# Nanobody mutations against a Gemmata SMI1/KNR4 family protein

The target was an SMI1/KNR4 family protein from Gemmata, possibly a single domain of it. The site was largely helical, with acidic side chains set among small and hydrophobic ones. All structures and outcomes here were computed, not measured.

Target sequence: MRDIFGNPFRPVVLNPAWRTSDALALARGIYDEGAFDRLPILADALQDAGCDSDDILNHCRGPGPHVRGCWVVDLVLGK

Starting nanobody (VHH): QVQLQESGGGLVQPGGSLRLSCAASGDTSGIRNKGWYRQSPGKQRELVATIFSRGATYHVYSVKGRFTISRENAKNAWYLQMNSLKPEDTGVYYCHANLRGYEESWGQGTQVTVSS

Here is the predicted structure of the unmutated complex.
Amino acid sequence: MRDIFGNPFRPVVLNPAWRTSDALALARGIYDEGAFDRLPILADALQDAGCDSDDILNHCRGPGPHVRGCWVVDLVLGK
Amino acid sequence: QVQLQESGGGLVQPGGSLRLSCAASGDTSGIRNKGWYRQSPGKQRELVATIFSRGATYHVYSVKGRFTISRENAKNAWYLQMNSLKPEDTGVYYCHANLRGYEESWGQGTQVTVSS
């Protein structure tokens, strides 16, 4: 099941500047390890990168379950 | 311009401890998150730990419970306490900072060698 809660049908463009070394490494780690309970930490990484998207930040900090196919993780990784 | 300088690396036996320090100088007002990366022989540079502006920390699974990142904002410094060191922790450790989004700064690296 893909994690589509939050923004399955709204176009959200990830600013390339938000794809910092830390955000990429954290998103890759979450994806590879299936550690989607770490999404609130990814929100902190994106916010530090300058992300002000309520859709992205609220999704990451919102209630679960977060699973593989998360649209925020897919956006950060360029999927 | 921000300059980062690491210290505290060295040779240590398995099970030992080291404390790495990073001192930032220059125009440090834009520093957001602060972190540590490492590069082991024959591998790509990888994230070890980060502390974010809001105070949350992230440690990769391989070091969780053994390494602790901390910071002293008044000194523009952050640290990596490394306990229970293993030979696989051997590598060059780099301090890292993100500045106002996508700009970043790296230290030159400090060698950590865990060997009997």
């Amino acid at each position: 099941m893909r994690d589509i809660f939050g923004n399955p049908f709204r176009p959200v463009v990830l600013n390339p500047a938000w794809r910092t070394s830390d955000a990429l490494a954290l998103a890759r780690g979450i994806y590879d390890e299936g550690a989607f309970d770490r999404l609130p930490i990814l929100a902190d990484a994106l916010q530090d990168a300058g992300c002000d998207s309520d859709d992205i930040l609220n999704h990451c900090r919102g209630p679960g379950p977060h699973v593989r196919g998360c649209w925020v993780v897919d956006l950060v990784l360029g999927k | 311009q921000v300059q980062l300088q690491e210290s505290g690396g060295g040779l240590v036996q398995p099970g030992g401890s080291l404390r790495l320090s990073c001192a930032a100088s220059g125009d440090t007002s834009g520093i957001r998150n602060k972190g540590w990366y490492r590069q082991s022989p024959g591998k790509q540079r990888e994230l070890v730990a980060t502390i974010f502006s809001r105070g949350a920390t992230y440690h990769v699974y391989s070091v969780k419970g053994r390494f602790t990142i901390s910071r002293e904002n008044a000194k523009n410094a952050w640290y990596l306490q490394m306990n229970s060191l293993k030979p696989e922790d051997t590598g060059v450790y780099y301090c890292h900072a993100n500045l106002r989004g996508y700009e970043e700064s790296w230290g030159q690296g400090t060698q950590v060698t865990v060997s009997s």

Residues are numbered sequentially along each chain, not by an antibody scheme. The site included target Asp22, Asp44 and Asp48, along with Leu26, Ile41 and Ala45. Each step introduced mutations into the binder's parent, the best design up to that point.

## Step 1: N33Y and G101M

Asn33 in CDR1 hydrogen-bonded to target Asp22 and lay against Asp48, while Gly101 in CDR3 made no lasting contact. The variant was predicted to perform far worse than the parent and was discarded. It could not be placed reliably on the target. Tyrosine may have been too bulky between the aspartates, or methionine may have restricted the loop.

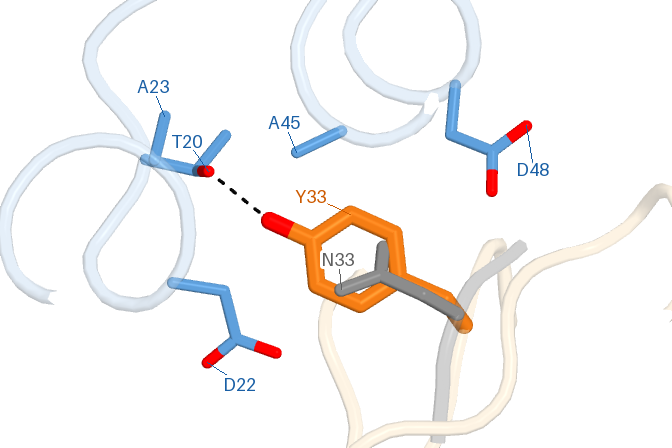
N33Y near target Asp22 and Asp48, with the old side chain gray, the new one orange and target residues blue. Each close-up shows one of several predicted models, with close polar atoms joined by dashes; the text counts only contacts that most of the models share.

## Step 2: N98Q

Asn98 in CDR3 rested on target Thr20 and hydrogen-bonded to Asp22. N98Q was a predicted upgrade to binding and became the parent. Glutamine kept the Thr20 contact but not the hydrogen bond, and binder Arg32 lost its bond to the Asp48 backbone. The longer amide may have fitted better, although the contacts did not explain the gain.

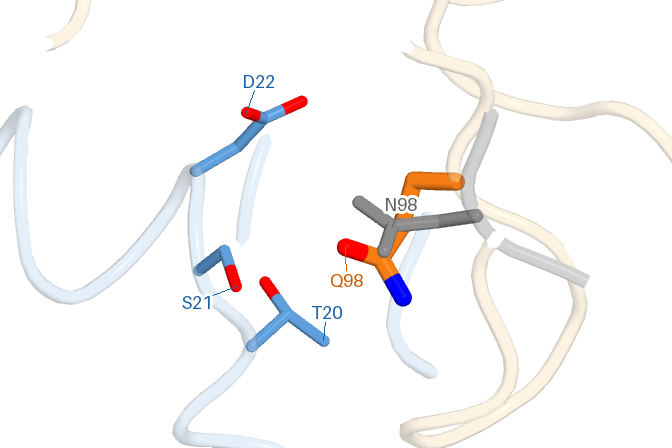
N98Q with target Thr20, Ser21 and Asp22.

## Step 3: N33S and A56S

Asn33 contacted target Asp22 and Asp48, and Ala56 in CDR2 grazed Asp44. The computed verdict on this pair was improved binding, and both mutations were carried forward. Ser33 hydrogen-bonded to target Asp48 and Ser56 to Asp44. Binder Thr50 also gained a bond to Asp22, and Phe52 reached Asp22 and Leu26. Small hydroxyl donors plausibly suited the carboxylates, but neither mutation could be credited alone.

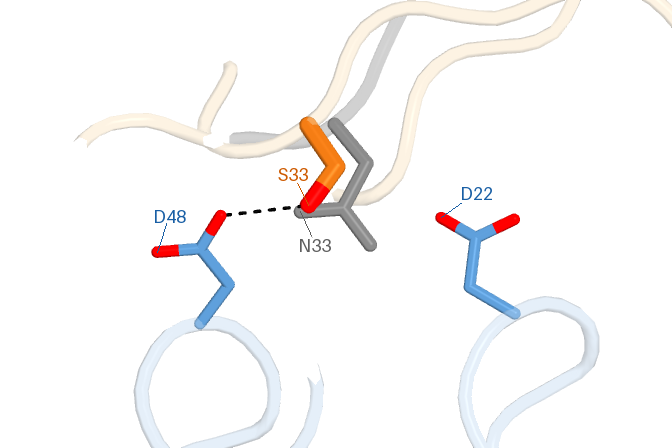
N33S with target Asp22 and Asp48.

## Step 4: R32K and F52R

Arg32 in CDR1 leaned on target Asp48. Phe52 in CDR2 covered Leu26, Ile41, Ala45 and all three aspartates. Predicted affinity was lower, so the parent was retained. Lys32 kept its contact, and Arg52 formed salt bridges with target Asp22 and Asp48 but left Leu26. Binder Tyr37 lost its bonds to the backbone of Ser21 and Asp22. The new salt bridges probably did not repay the cost of putting a charge on a partly hydrophobic patch.

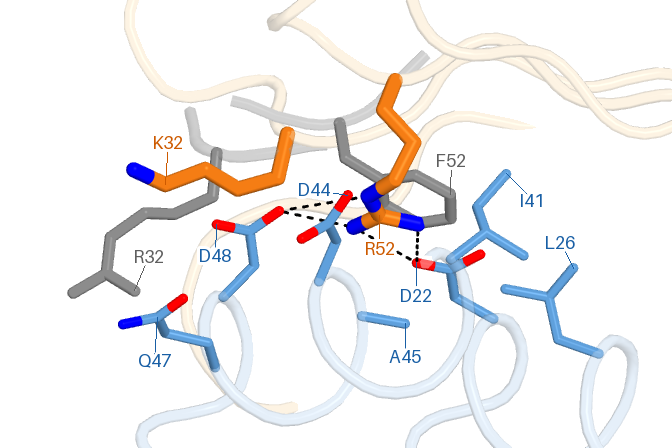
F52R and R32K with target Asp22, Leu26, Ile41, Asp44, Ala45 and Asp48.

## Step 5: Q98E and Y102G

In CDR3, Gln98 lay on target Thr20 and Tyr102 on Ala17. The variant was expected to bind about as tightly as the parent, which stayed in place. Glu98 hydrogen-bonded to target Thr20 and the Asp22 backbone, while Gly102 only brushed the surface. Repulsion between Glu98 and Asp22 may have offset the added bonds.

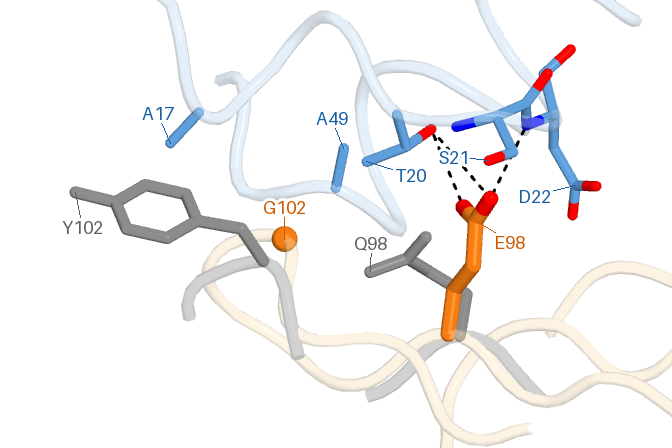
Q98E and Y102G with target Ala17, Thr20, Asp22 and Ala49.

## Step 6: Y102S and E103A

Tyr102 contacted target Ala17, and its CDR3 neighbor Glu103 had no consistent partner. The variant's modelled performance was on par with the parent's, and it was not adopted. Ser102 scarcely reached Ala17 and Ala103 stayed clear of the target, suggesting that neither original side chain contributed much.

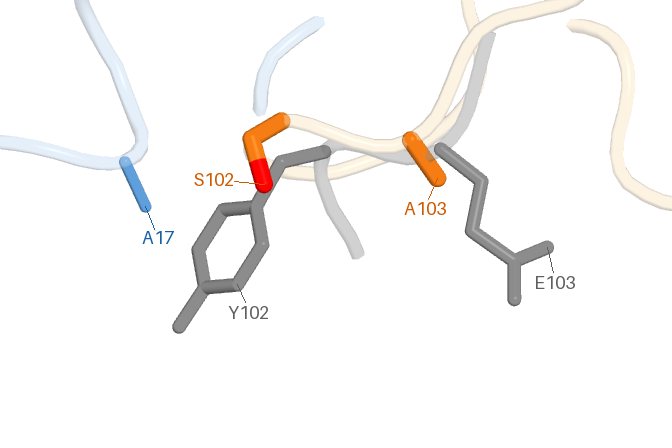
Y102S and E103A with target Ala17.

## Step 7: R32K

Arg32, which lay against target Asp48, was mutated alone. R32K was predicted to be neutral for binding and was not kept. Lysine made the same contact, so either long, basic side chain appeared to serve. This pointed to F52R as the likely cause of the decline in step 4.

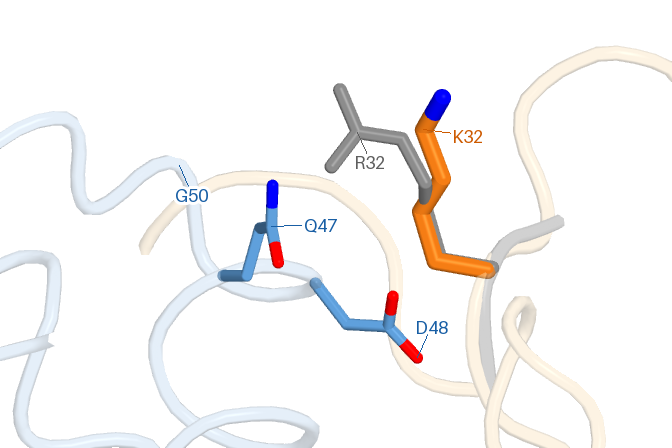
R32K with target Gln47, Asp48 and Gly50.

## Step 8: H96Y and E104L

In CDR3, His96 lightly touched target Ser21 and Asp22, and Glu104 hydrogen-bonded to Ser21. The predicted result was severely impaired binding, and the parent stood. Tyr96 only skimmed Asp22, Leu104 lost contact, and the binder shifted. Framework Tyr37 lost its hydrogen bonds to target Ser21 and Asp22. Crowding by the larger ring, removal of the glutamate's bond, or both may have disrupted this polar cluster.

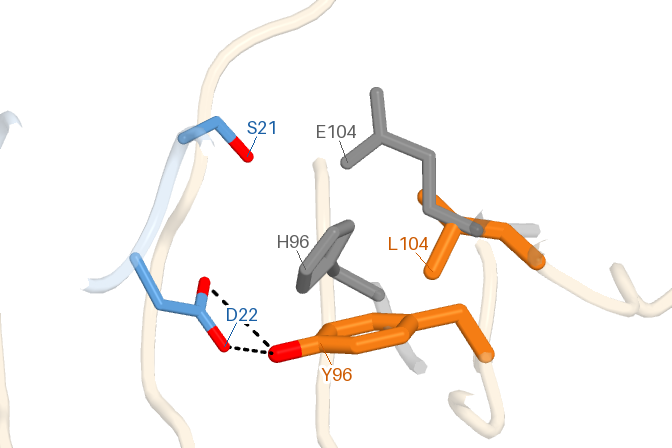
H96Y and E104L with target Ser21 and Asp22.

## Step 9: S56A and Y102N

Ser56 hydrogen-bonded to target Asp44, and Tyr102 rested on Ala17. Computed affinity was similar to that of the parent, which was retained. Ala56 gave up the bond, while Asn102 still met Ala17. Unless the mutations offset each other, the Ser56 bond was worth little, hinting that N33S had mattered more in step 3.

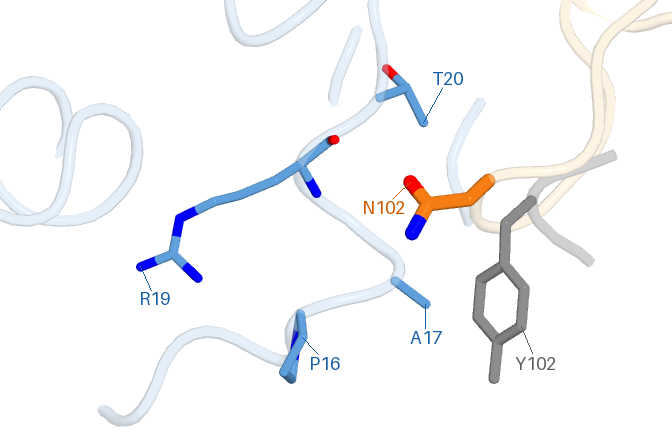
Y102N with target Pro16, Ala17, Arg19 and Thr20.

## Step 10: R54K

Arg54 in CDR2 formed a salt bridge with target Asp44 and lay against Arg61 despite their like charges. With R54K, the binder was expected to bind far less tightly, and the mutation was dropped. No dependable complex emerged, so positive charge alone seemed insufficient. Arginine's flat guanidinium group can donate several hydrogen bonds and stack on another arginine, which lysine probably could not reproduce.

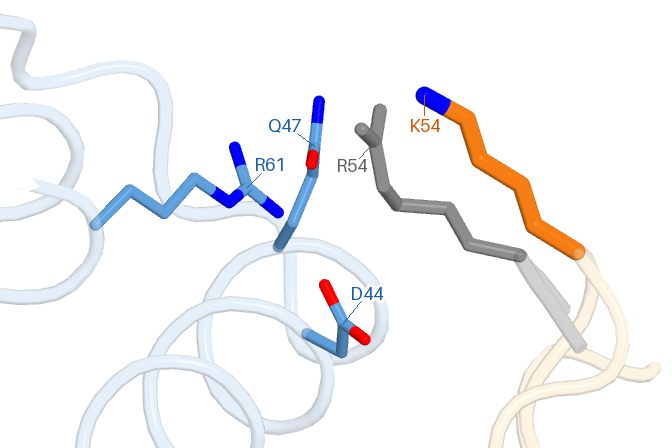
R54K overlaid on the parent's pose, with target Asp44, Gln47 and Arg61.

## Step 11: F52H and H96K

Phe52 spanned the target's hydrophobic patch and its flanking aspartates, while His96 grazed Ser21 and Asp22. The variant was predicted to perform about as well as the parent and did not replace it. His52 contacted only target Asp44 and Ala45, but Lys96 formed a salt bridge with Asp22. That pairing may have compensated for the smaller ring's reduced coverage.

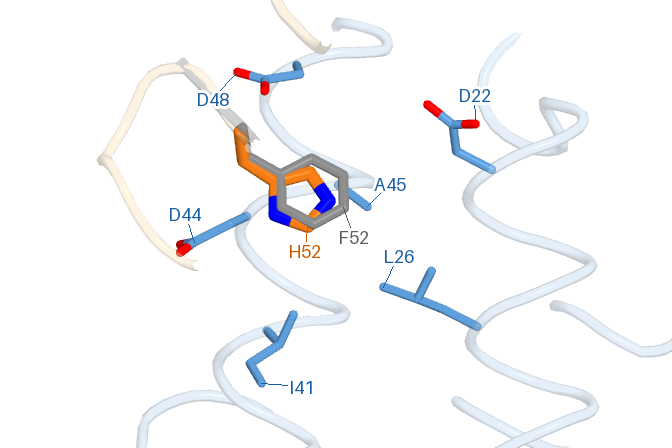
F52H with target Asp22, Leu26, Ile41, Asp44, Ala45 and Asp48.

## Step 12: Y102Q

Tyr102, beside target Ala17, was mutated alone. In the model, Y102Q was neutral for binding, leaving the parent unchanged. Glutamine kept that contact and hydrogen-bonded to the backbone of target Pro16 and Arg19. Such peripheral bonds may have done little more than replace bonds to water.

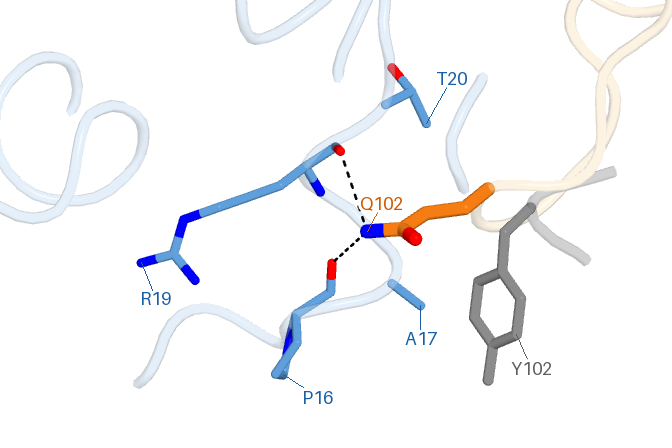
Y102Q with target Pro16, Ala17, Arg19 and Thr20.

## Step 13: F52I and Y58H

Phe52 covered the patch around target Ile41, and Tyr58, also in CDR2, lay on Leu26 and Arg38. The computed verdict was a large impairment of binding, and neither mutation was retained. The binding orientation became uncertain. Shrinking both aromatic residues at once probably removed too much hydrophobic contact, though their shares could not be separated.

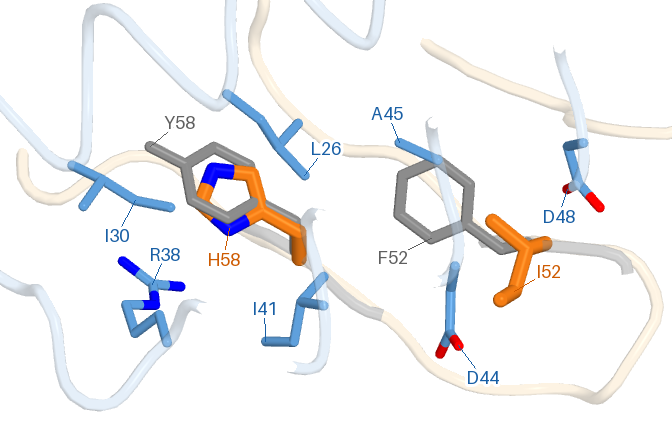
F52I and Y58H overlaid on the parent's pose, with target Leu26, Arg38, Ile41 and Ala45.

## Step 14: S33G and T57V

Ser33 hydrogen-bonded to target Asp48, and Thr57 in CDR2 brushed Ile41. Predicted affinity was similar, so the parent remained. Gly33 made only faint contact with Asp48, as did Val57 with Ile41. The serine's bond thus looked dispensable, and any benefit from N33S may have come from removing an awkward asparagine.

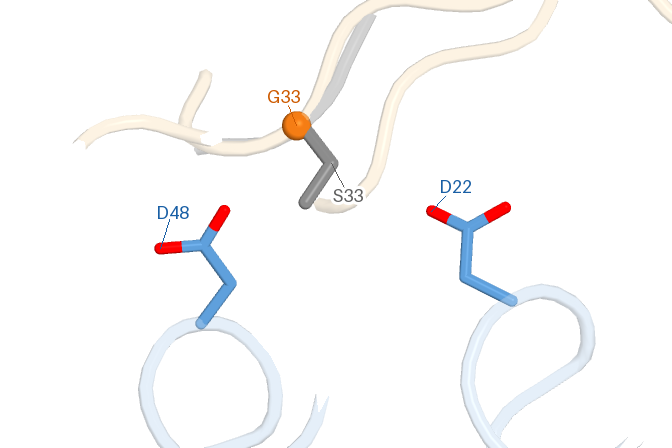
S33G with target Asp22 and Asp48.

## Step 15: R54W and H96Y

Arg54 paired with target Asp44 and touched Arg61, while His96 sat at the edge of Ser21 and Asp22. The variant was expected to bind much less tightly and was set aside. The model found no reliable placement for it. Tryptophan could not form the salt bridge, consistent with a need for Arg54, but H96Y had also been part of the decline in step 8.

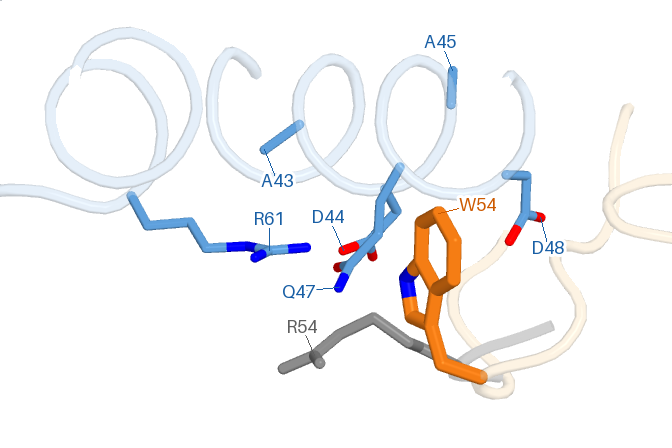
R54W overlaid on the parent's pose, with target Asp44, Gln47 and Arg61.

## Step 16: T50W and Y58L

Thr50 in CDR2 hydrogen-bonded to target Asp22, and Tyr58 contacted Leu26 and Arg38. Modelled performance was far worse than the parent's, and the pair was discarded. Trp50 still bonded to Asp22, but binder Tyr37 lost its bonds to that residue and Ser33 its bond to Asp48. Leu58 kept only Leu26. The indole may have crowded the region around Asp22, and the lost Arg38 contact may have added to the cost.

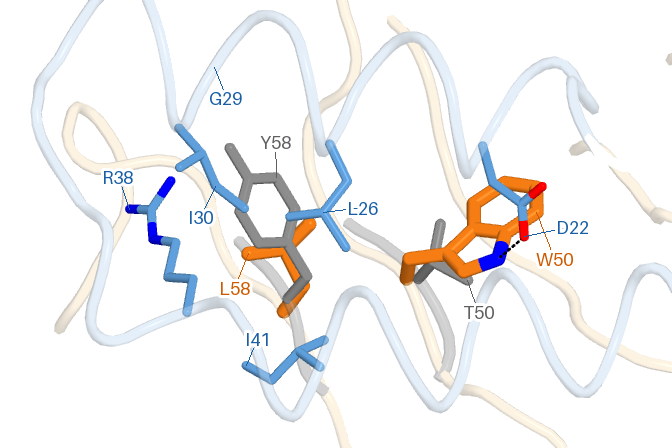
Y58L and T50W with target Asp22, Leu26, Arg38 and Ile41.

## Step 17: Y102V

Tyr102, resting on target Ala17, was changed to valine. The mutation was predicted to be neutral for binding and was not carried forward. Val102 still touched Ala17 and formed a backbone-to-backbone hydrogen bond with it. Binder Thr50 lost its bond to Asp22, as in several other neutral variants, suggesting that neither this bond nor the side chain at 102 was important.

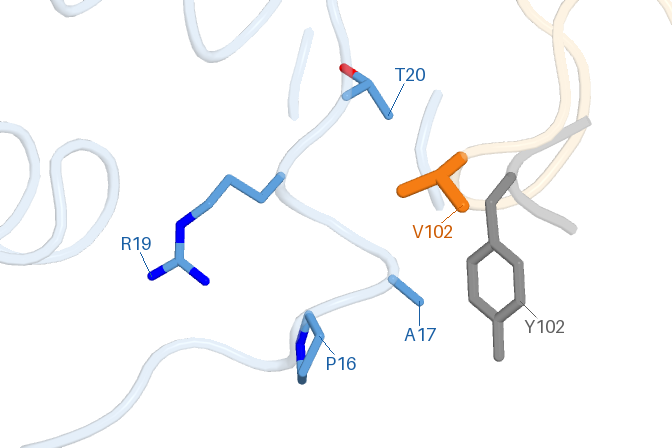
Y102V with target Pro16, Ala17, Arg19 and Thr20.

## Step 18: S33K and T50G

Ser33 hydrogen-bonded to target Asp48, and Thr50 to Asp22. The predicted verdict was improved binding, and this variant became the parent. Lys33 lay against both aspartates and formed a salt bridge with Asp22, while Gly50 made no persistent contact. Binder Leu47 gained contact with Leu26, and Gln98 with Asp48 and Ala49. Glycine may have made room for a flexible cation in this acidic region, but the mutations were not tested separately.

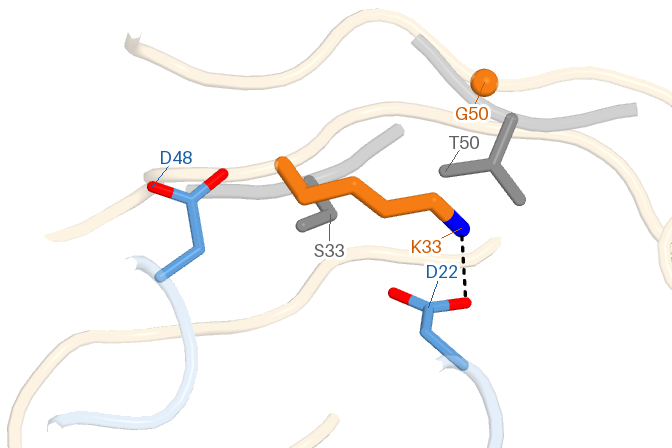
S33K and T50G with target Asp22 and Asp48.

## Step 19: H96T and Q98T

His96 skimmed target Ser21 and Asp22, and Gln98 lay across Thr20, Asp48 and Ala49. Computed affinity was lower, and the parent was kept. Thr96 lost touch with the target, Thr98 exchanged glutamine's packing for a hydrogen bond to Asp22, and binder Trp106 left Ser21. As in step 2, reach at position 98 seemed more useful than that bond, although H96T may have contributed.

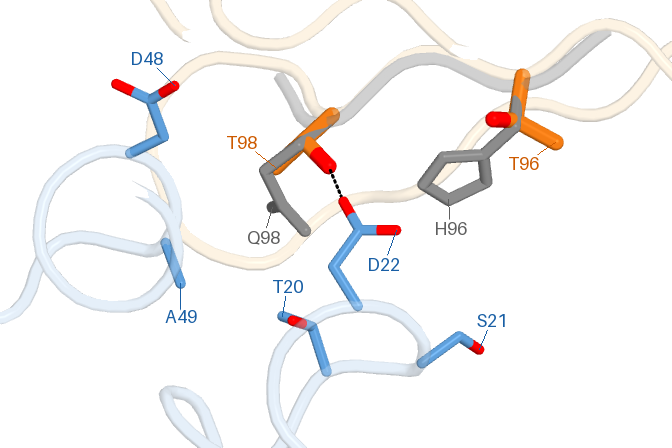
Q98T and H96T with target Thr20, Ser21, Asp22, Asp48 and Ala49.

## Final design

The best design came from step 18 and differed from the start by N33K, T50G, A56S and N98Q. It was predicted to bind far better than the starting nanobody, with a confidently modelled interface.

Final sequence: QVQLQESGGGLVQPGGSLRLSCAASGDTSGIRKKGWYRQSPGKQRELVAGIFSRGSTYHVYSVKGRFTISRENAKNAWYLQMNSLKPEDTGVYYCHAQLRGYEESWGQGTQVTVSS

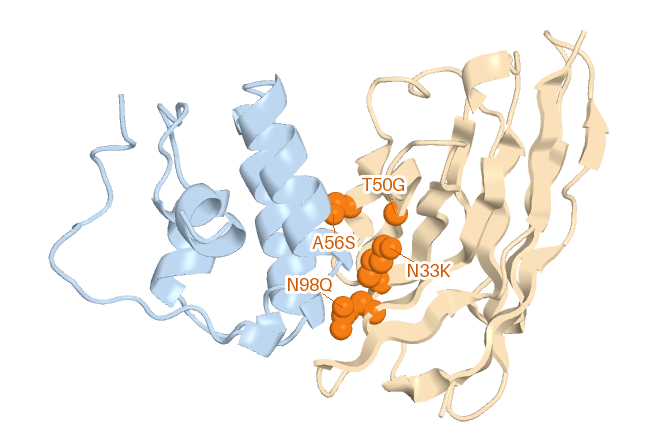
The final complex, with the target pale blue, the binder pale orange and side chains that differ from the start as orange spheres.

## What the target wants from a binder

The predictions favored cations and hydrogen-bond donors facing the target's aspartates. Binder Arg54 at Asp44 had the clearest support, since even lysine could not replace it. Lys33, together with Gly50, suited Asp22 and Asp48, while Ser53 and Ser56 supplied hydroxyls to Asp48 and Asp44, respectively.

They also favored aromatic cover from binder Phe52 and Tyr58 over target Leu26, Ile41 and Ala45, and a side chain of glutamine's length at position 98. Binder Tyr37 and Glu104 held the region around target Ser21 and Asp22, and variants that lost Tyr37's bonds there fared worse. Position 102 tolerated every replacement tried, and position 32 accepted lysine or arginine.

The predictions argued against replacing Arg54, placing arginine at 52, shrinking both CDR2 aromatics, or introducing large rings at 33, 50 or 96, although those rings were tested only alongside other mutations. Extra hydrogen bonds or salt bridges did not in themselves raise predicted affinity.